Redesigning a nanobody against a Leifsonia disulfide reductase

The nanobody covers a surface made mostly of loops, with a little helix, on a TlpA family protein disulfide reductase from Leifsonia. This surface mixes acidic side chains with prolines and other nonpolar residues. Every structure and outcome here is a computed prediction, not an assay result.

Target sequence: MPNNKPALFYFFTASCSSCVTGAKSVGAGVAKAGSGVQAVAVDLDPGEPVNIINGFMQDVGNPPLSVVRDDGTLLKRFNVDALGLTMVLDRAGRVVYRGVDPSAAQTAQAIAAAGS

Starting nanobody: QVQLQESGGGLVQPGGSLRLSCAASGSSFIIINMGWYRQVPGKERELVATIRGNGKTYFADSARGRFTISRGNAKNTVYLQMNNLKPEDTAVYYCWSLYKGGLIGQTWGQGTQVTVSS

Numbering is sequential along each chain, not an antibody scheme. Substitutions are always in the binder, and target residues are identified as such. Each mutant is built on the current lead, initially the starting nanobody, and its substitutions are kept only if it becomes the lead.

1. Does Lys56Arg/Gly102Arg bind more tightly than the current lead? Lys56 in CDR2 has no stable contact, and Gly102 in CDR3 grazes target Asp81. Prediction: yes, more tightly, and it becomes the lead. Arg56 stays free and Arg102 only grazes Asp81, so contacts do not explain the gain.

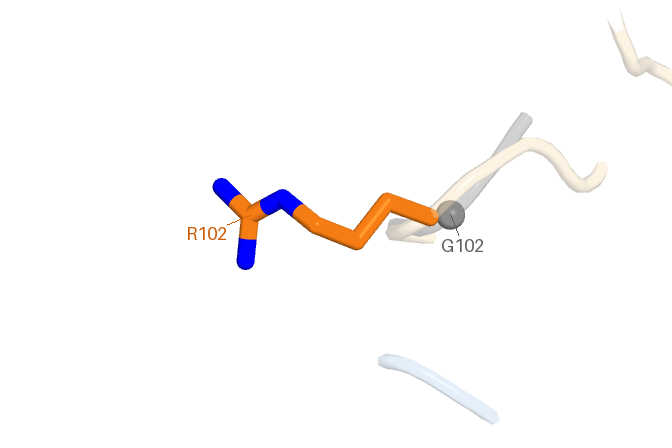
Gly102Arg, with no target residue near enough to draw; close-ups show old side chains gray, new ones orange and target residues blue. Here and below, any dashes link polar atoms that lie close in one sampled model; the text follows the consensus of the predictions, so the two can differ.

2. Would Leu98Phe/Gly105Ser bind more weakly or more strongly? In CDR3, Leu98 rests on target Leu44 and Gly105 brushes target Leu75. Prediction: probably neither; roughly equal. Phe98 also reaches target Asp45 and Pro46, but binder Asn33 and Tyr37 lose hydrogen bonds, perhaps cancelling any gain.

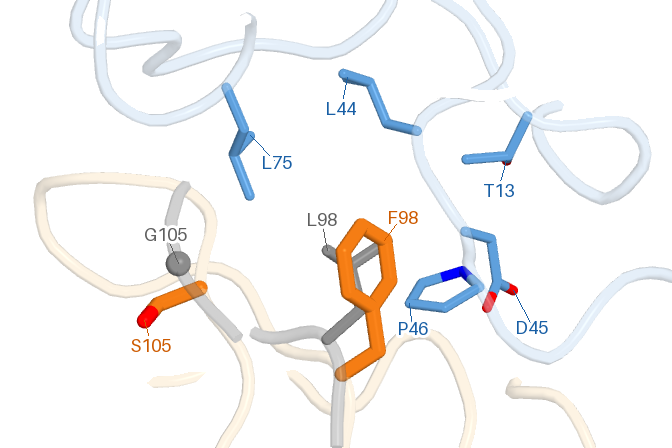
Leu98Phe/Gly105Ser with target Leu44, Asp45, Pro46 and Leu75.

3. Is a colleague right that Asn54Ser binds more poorly? Asn54 in CDR2 lies against target Ser15. Prediction: yes, binding weakens. The shorter serine loses that contact, the likely cost in this lead.

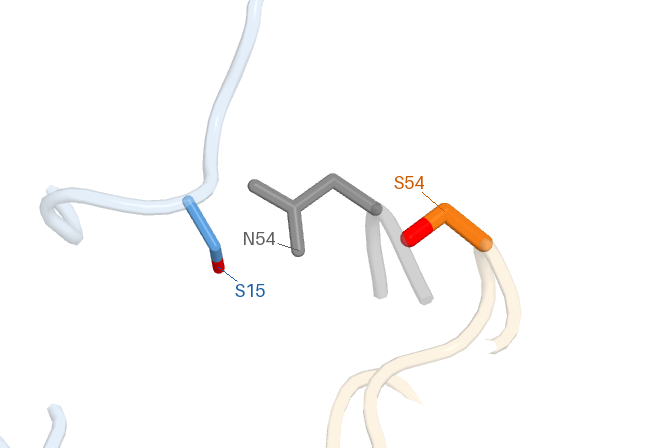
Asn54Ser with target Ser15.

4. Does Asn33Arg/Tyr58Asp leave binding unchanged? Asn33 in CDR1 hydrogen-bonds to target Ser15 and Asp45, while Tyr58 in CDR2 leans on target Pro49. Prediction: no, it falls sharply. Arg33 trades those hydrogen bonds for a salt bridge to Asp45, and Asp58 loses contact. Arginine may be too bulky here, but either substitution could be responsible.

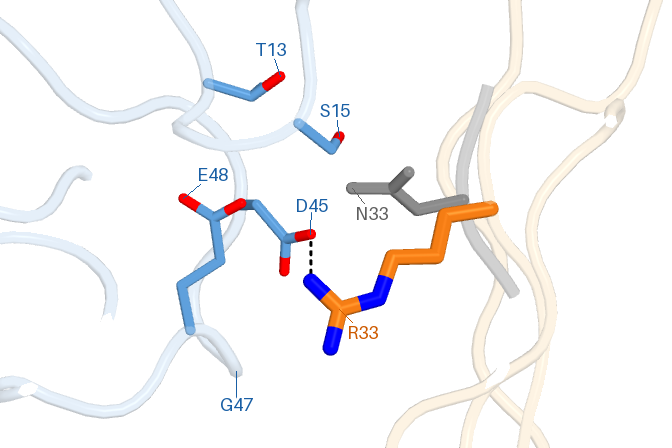
Asn33Arg with target Ser15, Asp45 and Glu48.

5. Does Trp96Arg/Leu103Phe tighten binding? In CDR3, Trp96 covers target Asp45 and Pro46, and Leu103 meets target Asn79 and Asp81. Prediction: no, binding is far weaker. Phe103 keeps its partners, but Arg96 retains only Pro46. A flexible charged chain may be a poor replacement for a broad ring.

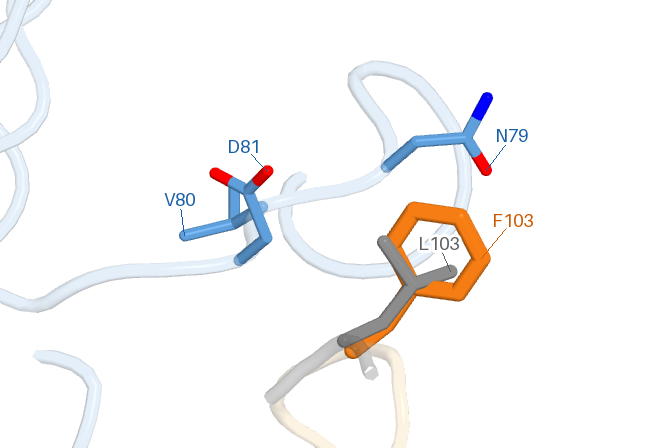
Leu103Phe with target Asn79, Val80 and Asp81.

6. Is Asn54Arg/Leu98Ala/Leu103Pro/Ile104Ala weaker or stronger? The first three positions touch target Ser15, Leu44 and Asn79/Asp81, respectively. Ile104 in CDR3 nestles among target Leu44, Leu75 and Val80 through Leu83, with a backbone hydrogen bond to Val80. Prediction: much weaker. No reliable binding arrangement emerges, plausibly because so much nonpolar bulk is removed.

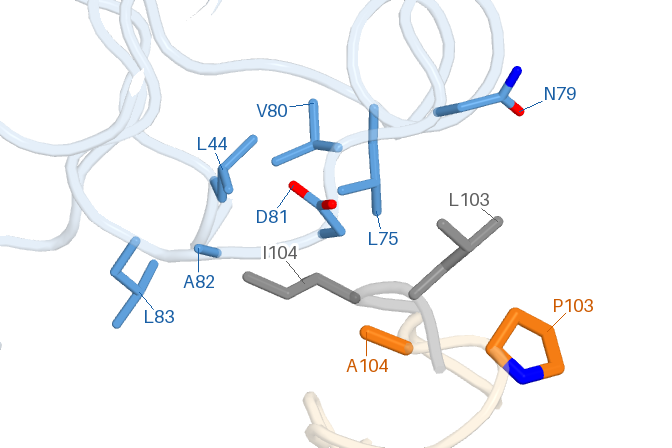
Ile104Ala and Leu103Pro, laid onto the earlier pose, with target Leu44, Leu75 and Asn79 through Leu83.

7. Is it true that Ser28Asp weakens binding? Ser28 in CDR1 makes no lasting contact. Prediction: no, binding is comparable. Asp28 also stays clear of the target, and the loss of binder Asn33's hydrogen bond to target Ser15 appears tolerable.

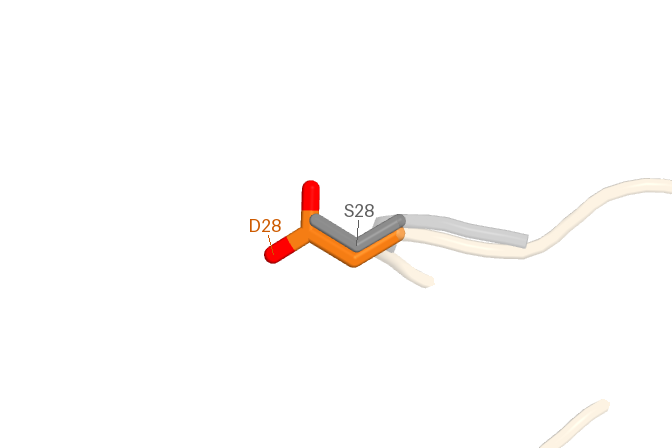
Ser28Asp, with no target residue near enough to draw.

8. Is binding unchanged by Asn33Tyr/Lys100His/Leu103His/Ile104Tyr? Lys100 in CDR3 hydrogen-bonds to the backbone of target Asp81, near Leu103 and Ile104, while Asn33 holds target Ser15 and Asp45. Prediction: no, it drops steeply. The binder cannot be placed with confidence; the new rings may crowd the interface.

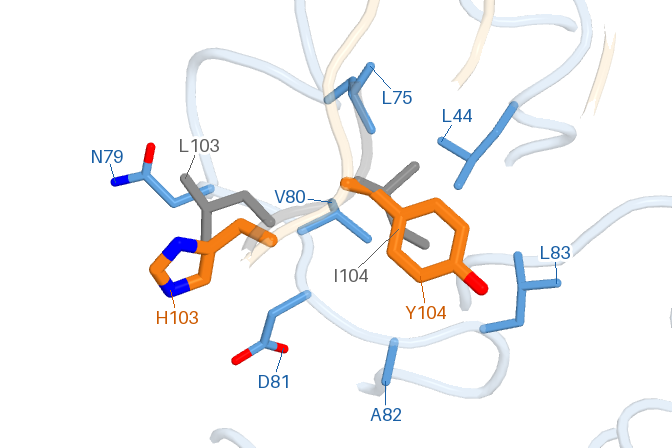
Ile104Tyr and Leu103His with target Leu44, Leu75 and Asn79 through Leu83.

9. Does Asn54Tyr/Tyr58Ala/Ile104Val/Gly105Asn bind more tightly? The old residues touch target Ser15, Pro49, the patch around Val80, and Leu75, respectively. Prediction: no, far less tightly. Tyr54 and Ala58 make no contact, and Val104 keeps the backbone bond but loses target Leu44 and Leu83. Reduced packing is a likely cause, though no substitution is isolated.

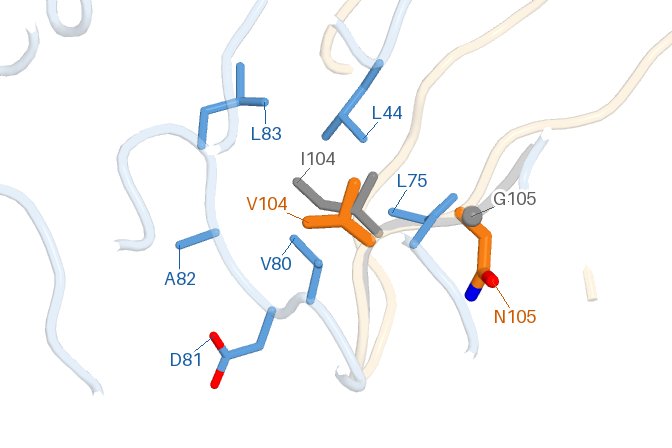
Ile104Val and Gly105Asn with target Leu44, Leu75 and Val80 through Leu83.

10. Would Gln106Leu weaken or strengthen binding? Gln106 in CDR3 hydrogen-bonds to the backbone of target Asp71. Prediction: strengthen, most likely, making this the current lead. Leu106 settles against target Pro46. Binder framework residue Tyr37 moves its hydrogen bond from target Gly47 to the Pro46 backbone and adds one to target Arg69. Covering the nonpolar proline ring apparently outweighs the lost contacts, including those of Lys100 with target Asp81 and Ile104 with target Leu44.

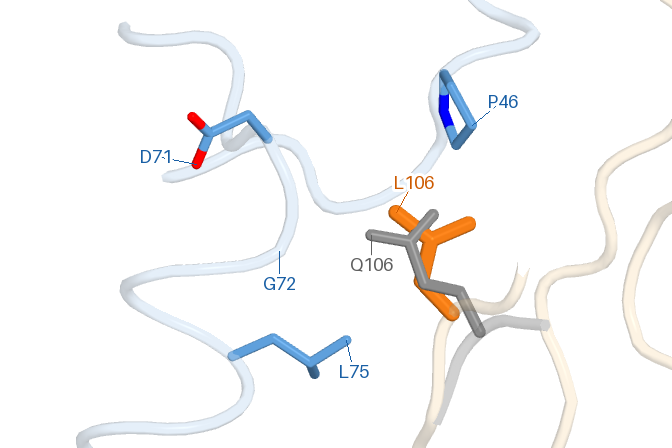
Gln106Leu with target Pro46, Asp71, Gly72 and Leu75.

11. Should we believe that Ile104Phe/Leu106Met binds more poorly? Ile104 occupies the patch around target Val80, and Leu106 covers target Pro46. Prediction: yes, much more poorly. Phe104 keeps the same partners and Met106 adds target Asp71 and Gly72, but binder Tyr37 loses Pro46 and Arg69 on the target. Shape seems to matter beyond hydrophobicity.

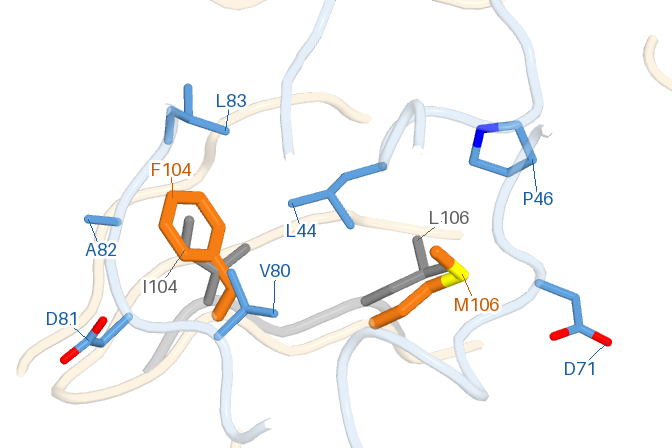
Ile104Phe/Leu106Met with target Pro46, Asp71 and Val80 through Leu83.

12. Does Tyr58Leu/Leu98Arg leave binding as it is? Tyr58 touches target Pro49, and Leu98 touches target Leu44 and Asp45. Prediction: no, it goes down greatly. The binder docks differently, with Leu58 on target Ile52 and Gly55, and Arg98 hydrogen-bonding to target Thr13 and Ser15. The original site may not accommodate a long charged chain at 98.

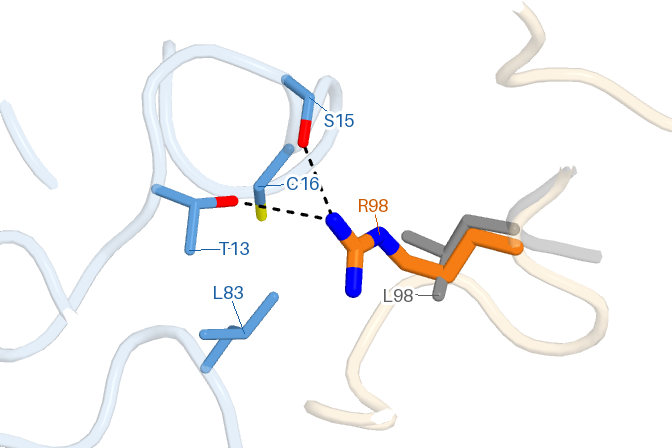
Leu98Arg, with the old binder laid onto the new pose, beside target Thr13, Ser15, Cys16 and Leu83.

13. Does Leu103Gln give tighter binding? Leu103 lies across target Asn79 and Asp81. Prediction: no, much looser. Glutamine touches the same residues, so the contacts alone give no explanation. Leucine's nonpolar branches may fit better, even against polar neighbors.

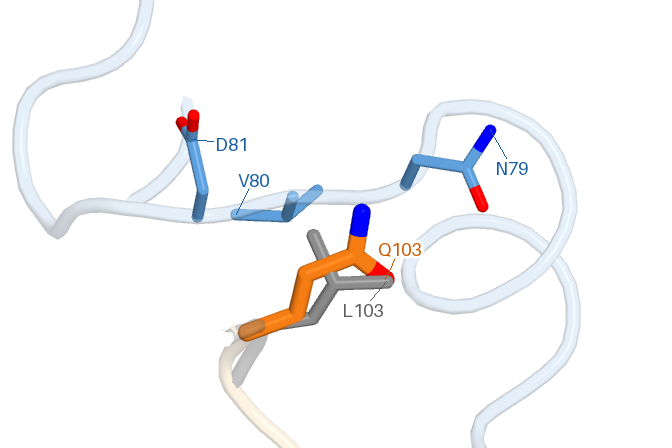
Leu103Gln with target Asn79, Val80 and Asp81.

14. Is Tyr58Pro the weaker or the stronger binder? Tyr58 rests on target Pro49. Prediction: probably neither; about equal. Pro58 gives up that contact, suggesting it is dispensable and that earlier losses involving position 58 may owe more to the accompanying substitutions.

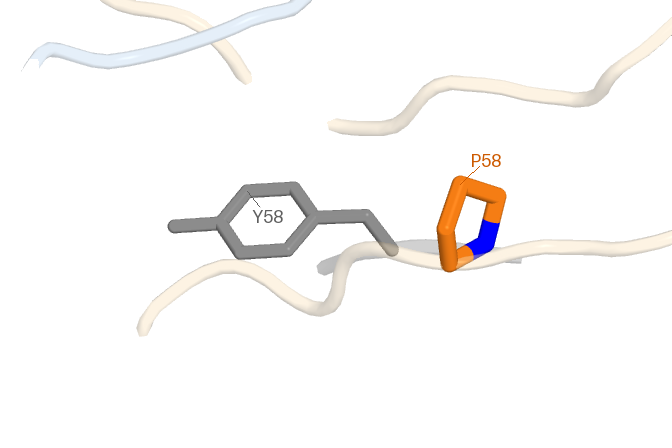
Tyr58Pro, with the old binder laid onto the new pose and no target residue near enough to draw.

15. A colleague expects Ser28Asp/Met34Glu/Asn54Ser/Gly105Glu to bind more poorly; is that so? In the current lead, Ser28, Met34 (CDR1) and Asn54 have no stable contacts, and Gly105 skims target Leu75. Prediction: no, it binds more strongly and becomes the lead. The new side chains add no contacts, but binder Arg52 gains a salt bridge to target Asp45 and Lys100 regains its bond to target Asp81. The benefit is probably indirect and cannot be assigned to one substitution. Unlike in mutant 3, position 54 has no contact to lose.

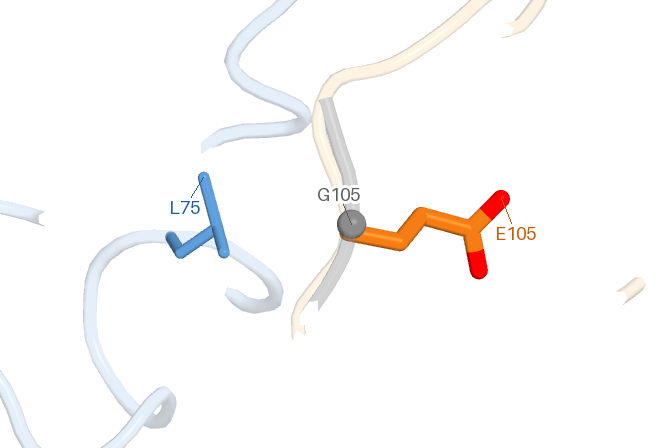
Gly105Glu with target Leu75.

16. Does binding stay the same with Arg52Lys/Trp96Ile? Arg52 in CDR2 hydrogen-bonds to target Ser15 and forms salt bridges with target Asp45 and Glu48. Trp96 covers target Pro46 and Gly47. Prediction: no, it falls sharply. Lys52 keeps the salt bridges but not the hydrogen bond, Ile96 only grazes Gly47, and binder Trp108 leaves Pro46. Uncovering the proline probably contributes.

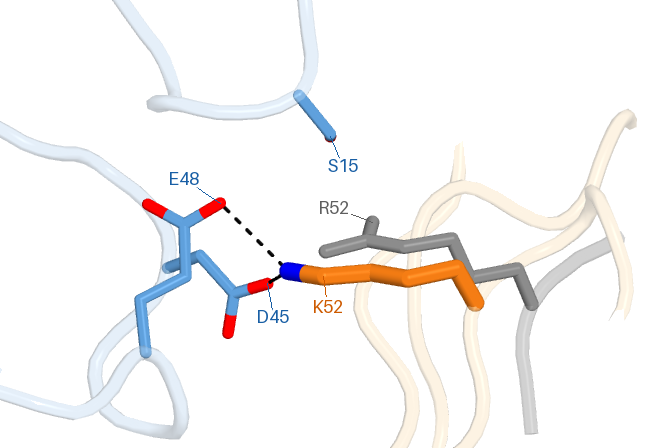
Arg52Lys with target Ser15, Asp45 and Glu48.

17. Does Asn33Tyr/Leu98Arg bind more tightly? Both old residues contact target Asp45, Asn33 with a hydrogen bond. Prediction: no, far less tightly. No dependable placement emerges, perhaps because two larger side chains compete for space beside Asp45.

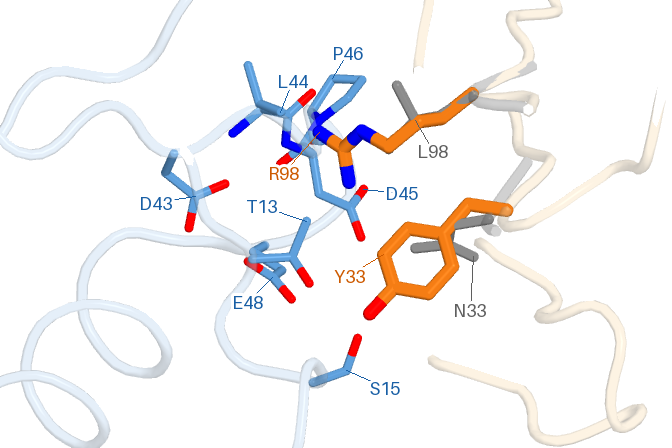
Leu98Arg and Asn33Tyr, laid onto the earlier pose, with target Thr13, Ser15 and Asp43 through Pro46.

18. Would Asn33Tyr/Arg52Lys/Leu98Gln/Ile104Glu be weaker or stronger? The first three positions converge on target Asp45, and Ile104 sits by target Val80. Prediction: much weaker. The binder shifts: Tyr33 holds Asp45, but Lys52 loses contact, Gln98 bonds to target Thr13, and Glu104 moves toward target Cys16 and Ser17. A charge probably suits isoleucine's largely nonpolar site poorly.

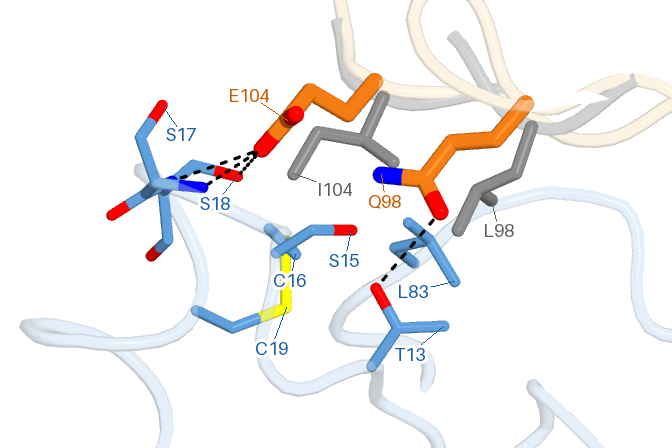
Ile104Glu and Leu98Gln, with the old binder laid onto the new pose, beside target Thr13, Ser15 through Cys19, and Leu83.

19. Is it true that Trp96His binds more poorly? Trp96 lies over target Pro46 and Gly47. Prediction: yes, by a wide margin. Histidine only skims that loop, binder Trp108 loses Pro46, and Arg52 loses its bridge to target Asp45. As with arginine and isoleucine here, the missing broad ring is the likely reason.

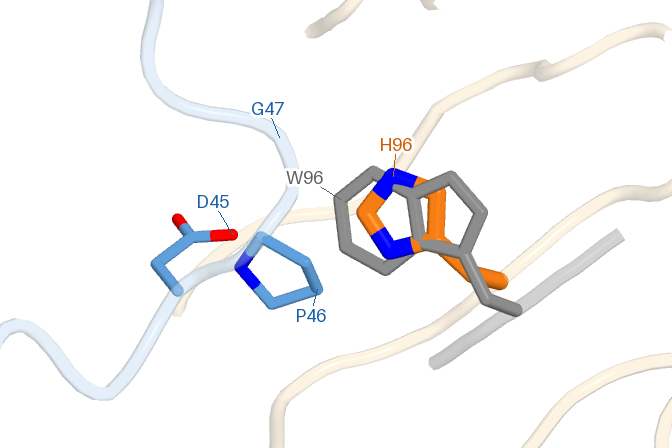
Trp96His with target Asp45, Pro46 and Gly47.

The best design overall is mutant 15, predicted to bind far better than the start. It carries Ser28Asp/Met34Glu/Asn54Ser/Lys56Arg/Gly102Arg/Gly105Glu/Gln106Leu.

Final nanobody: QVQLQESGGGLVQPGGSLRLSCAASGSDFIIINEGWYRQVPGKERELVATIRGSGRTYFADSARGRFTISRGNAKNTVYLQMNNLKPEDTAVYYCWSLYKGRLIELTWGQGTQVTVSS

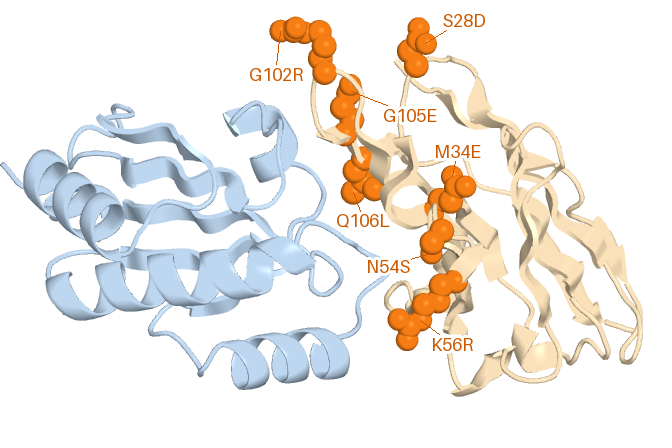
The final complex, target pale blue and binder pale orange, with side chains that differ from the start as orange spheres.

The predictions favor a binder that surrounds target Pro46 with large or nonpolar side chains: Trp96, Leu106, and framework Tyr37 and Trp108. Beside these, they favor compact Asn33 and positively charged Arg52 facing target Asp45, with Arg52 also reaching target Glu48 and Ser15. Position 98 accepts leucine or phenylalanine. Along target Asn79 through Leu83, they favor branched, nonpolar Leu103 and Ile104, the latter pairing its backbone with Val80. Positions 28, 58 and 105 appear more tolerant.

The clearest things to avoid are a smaller ring at 96 and a polar side chain at 103. Replacing Ile104, enlarging Asn33, or making position 98 polar or charged is also disfavored, though only combined substitutions support this.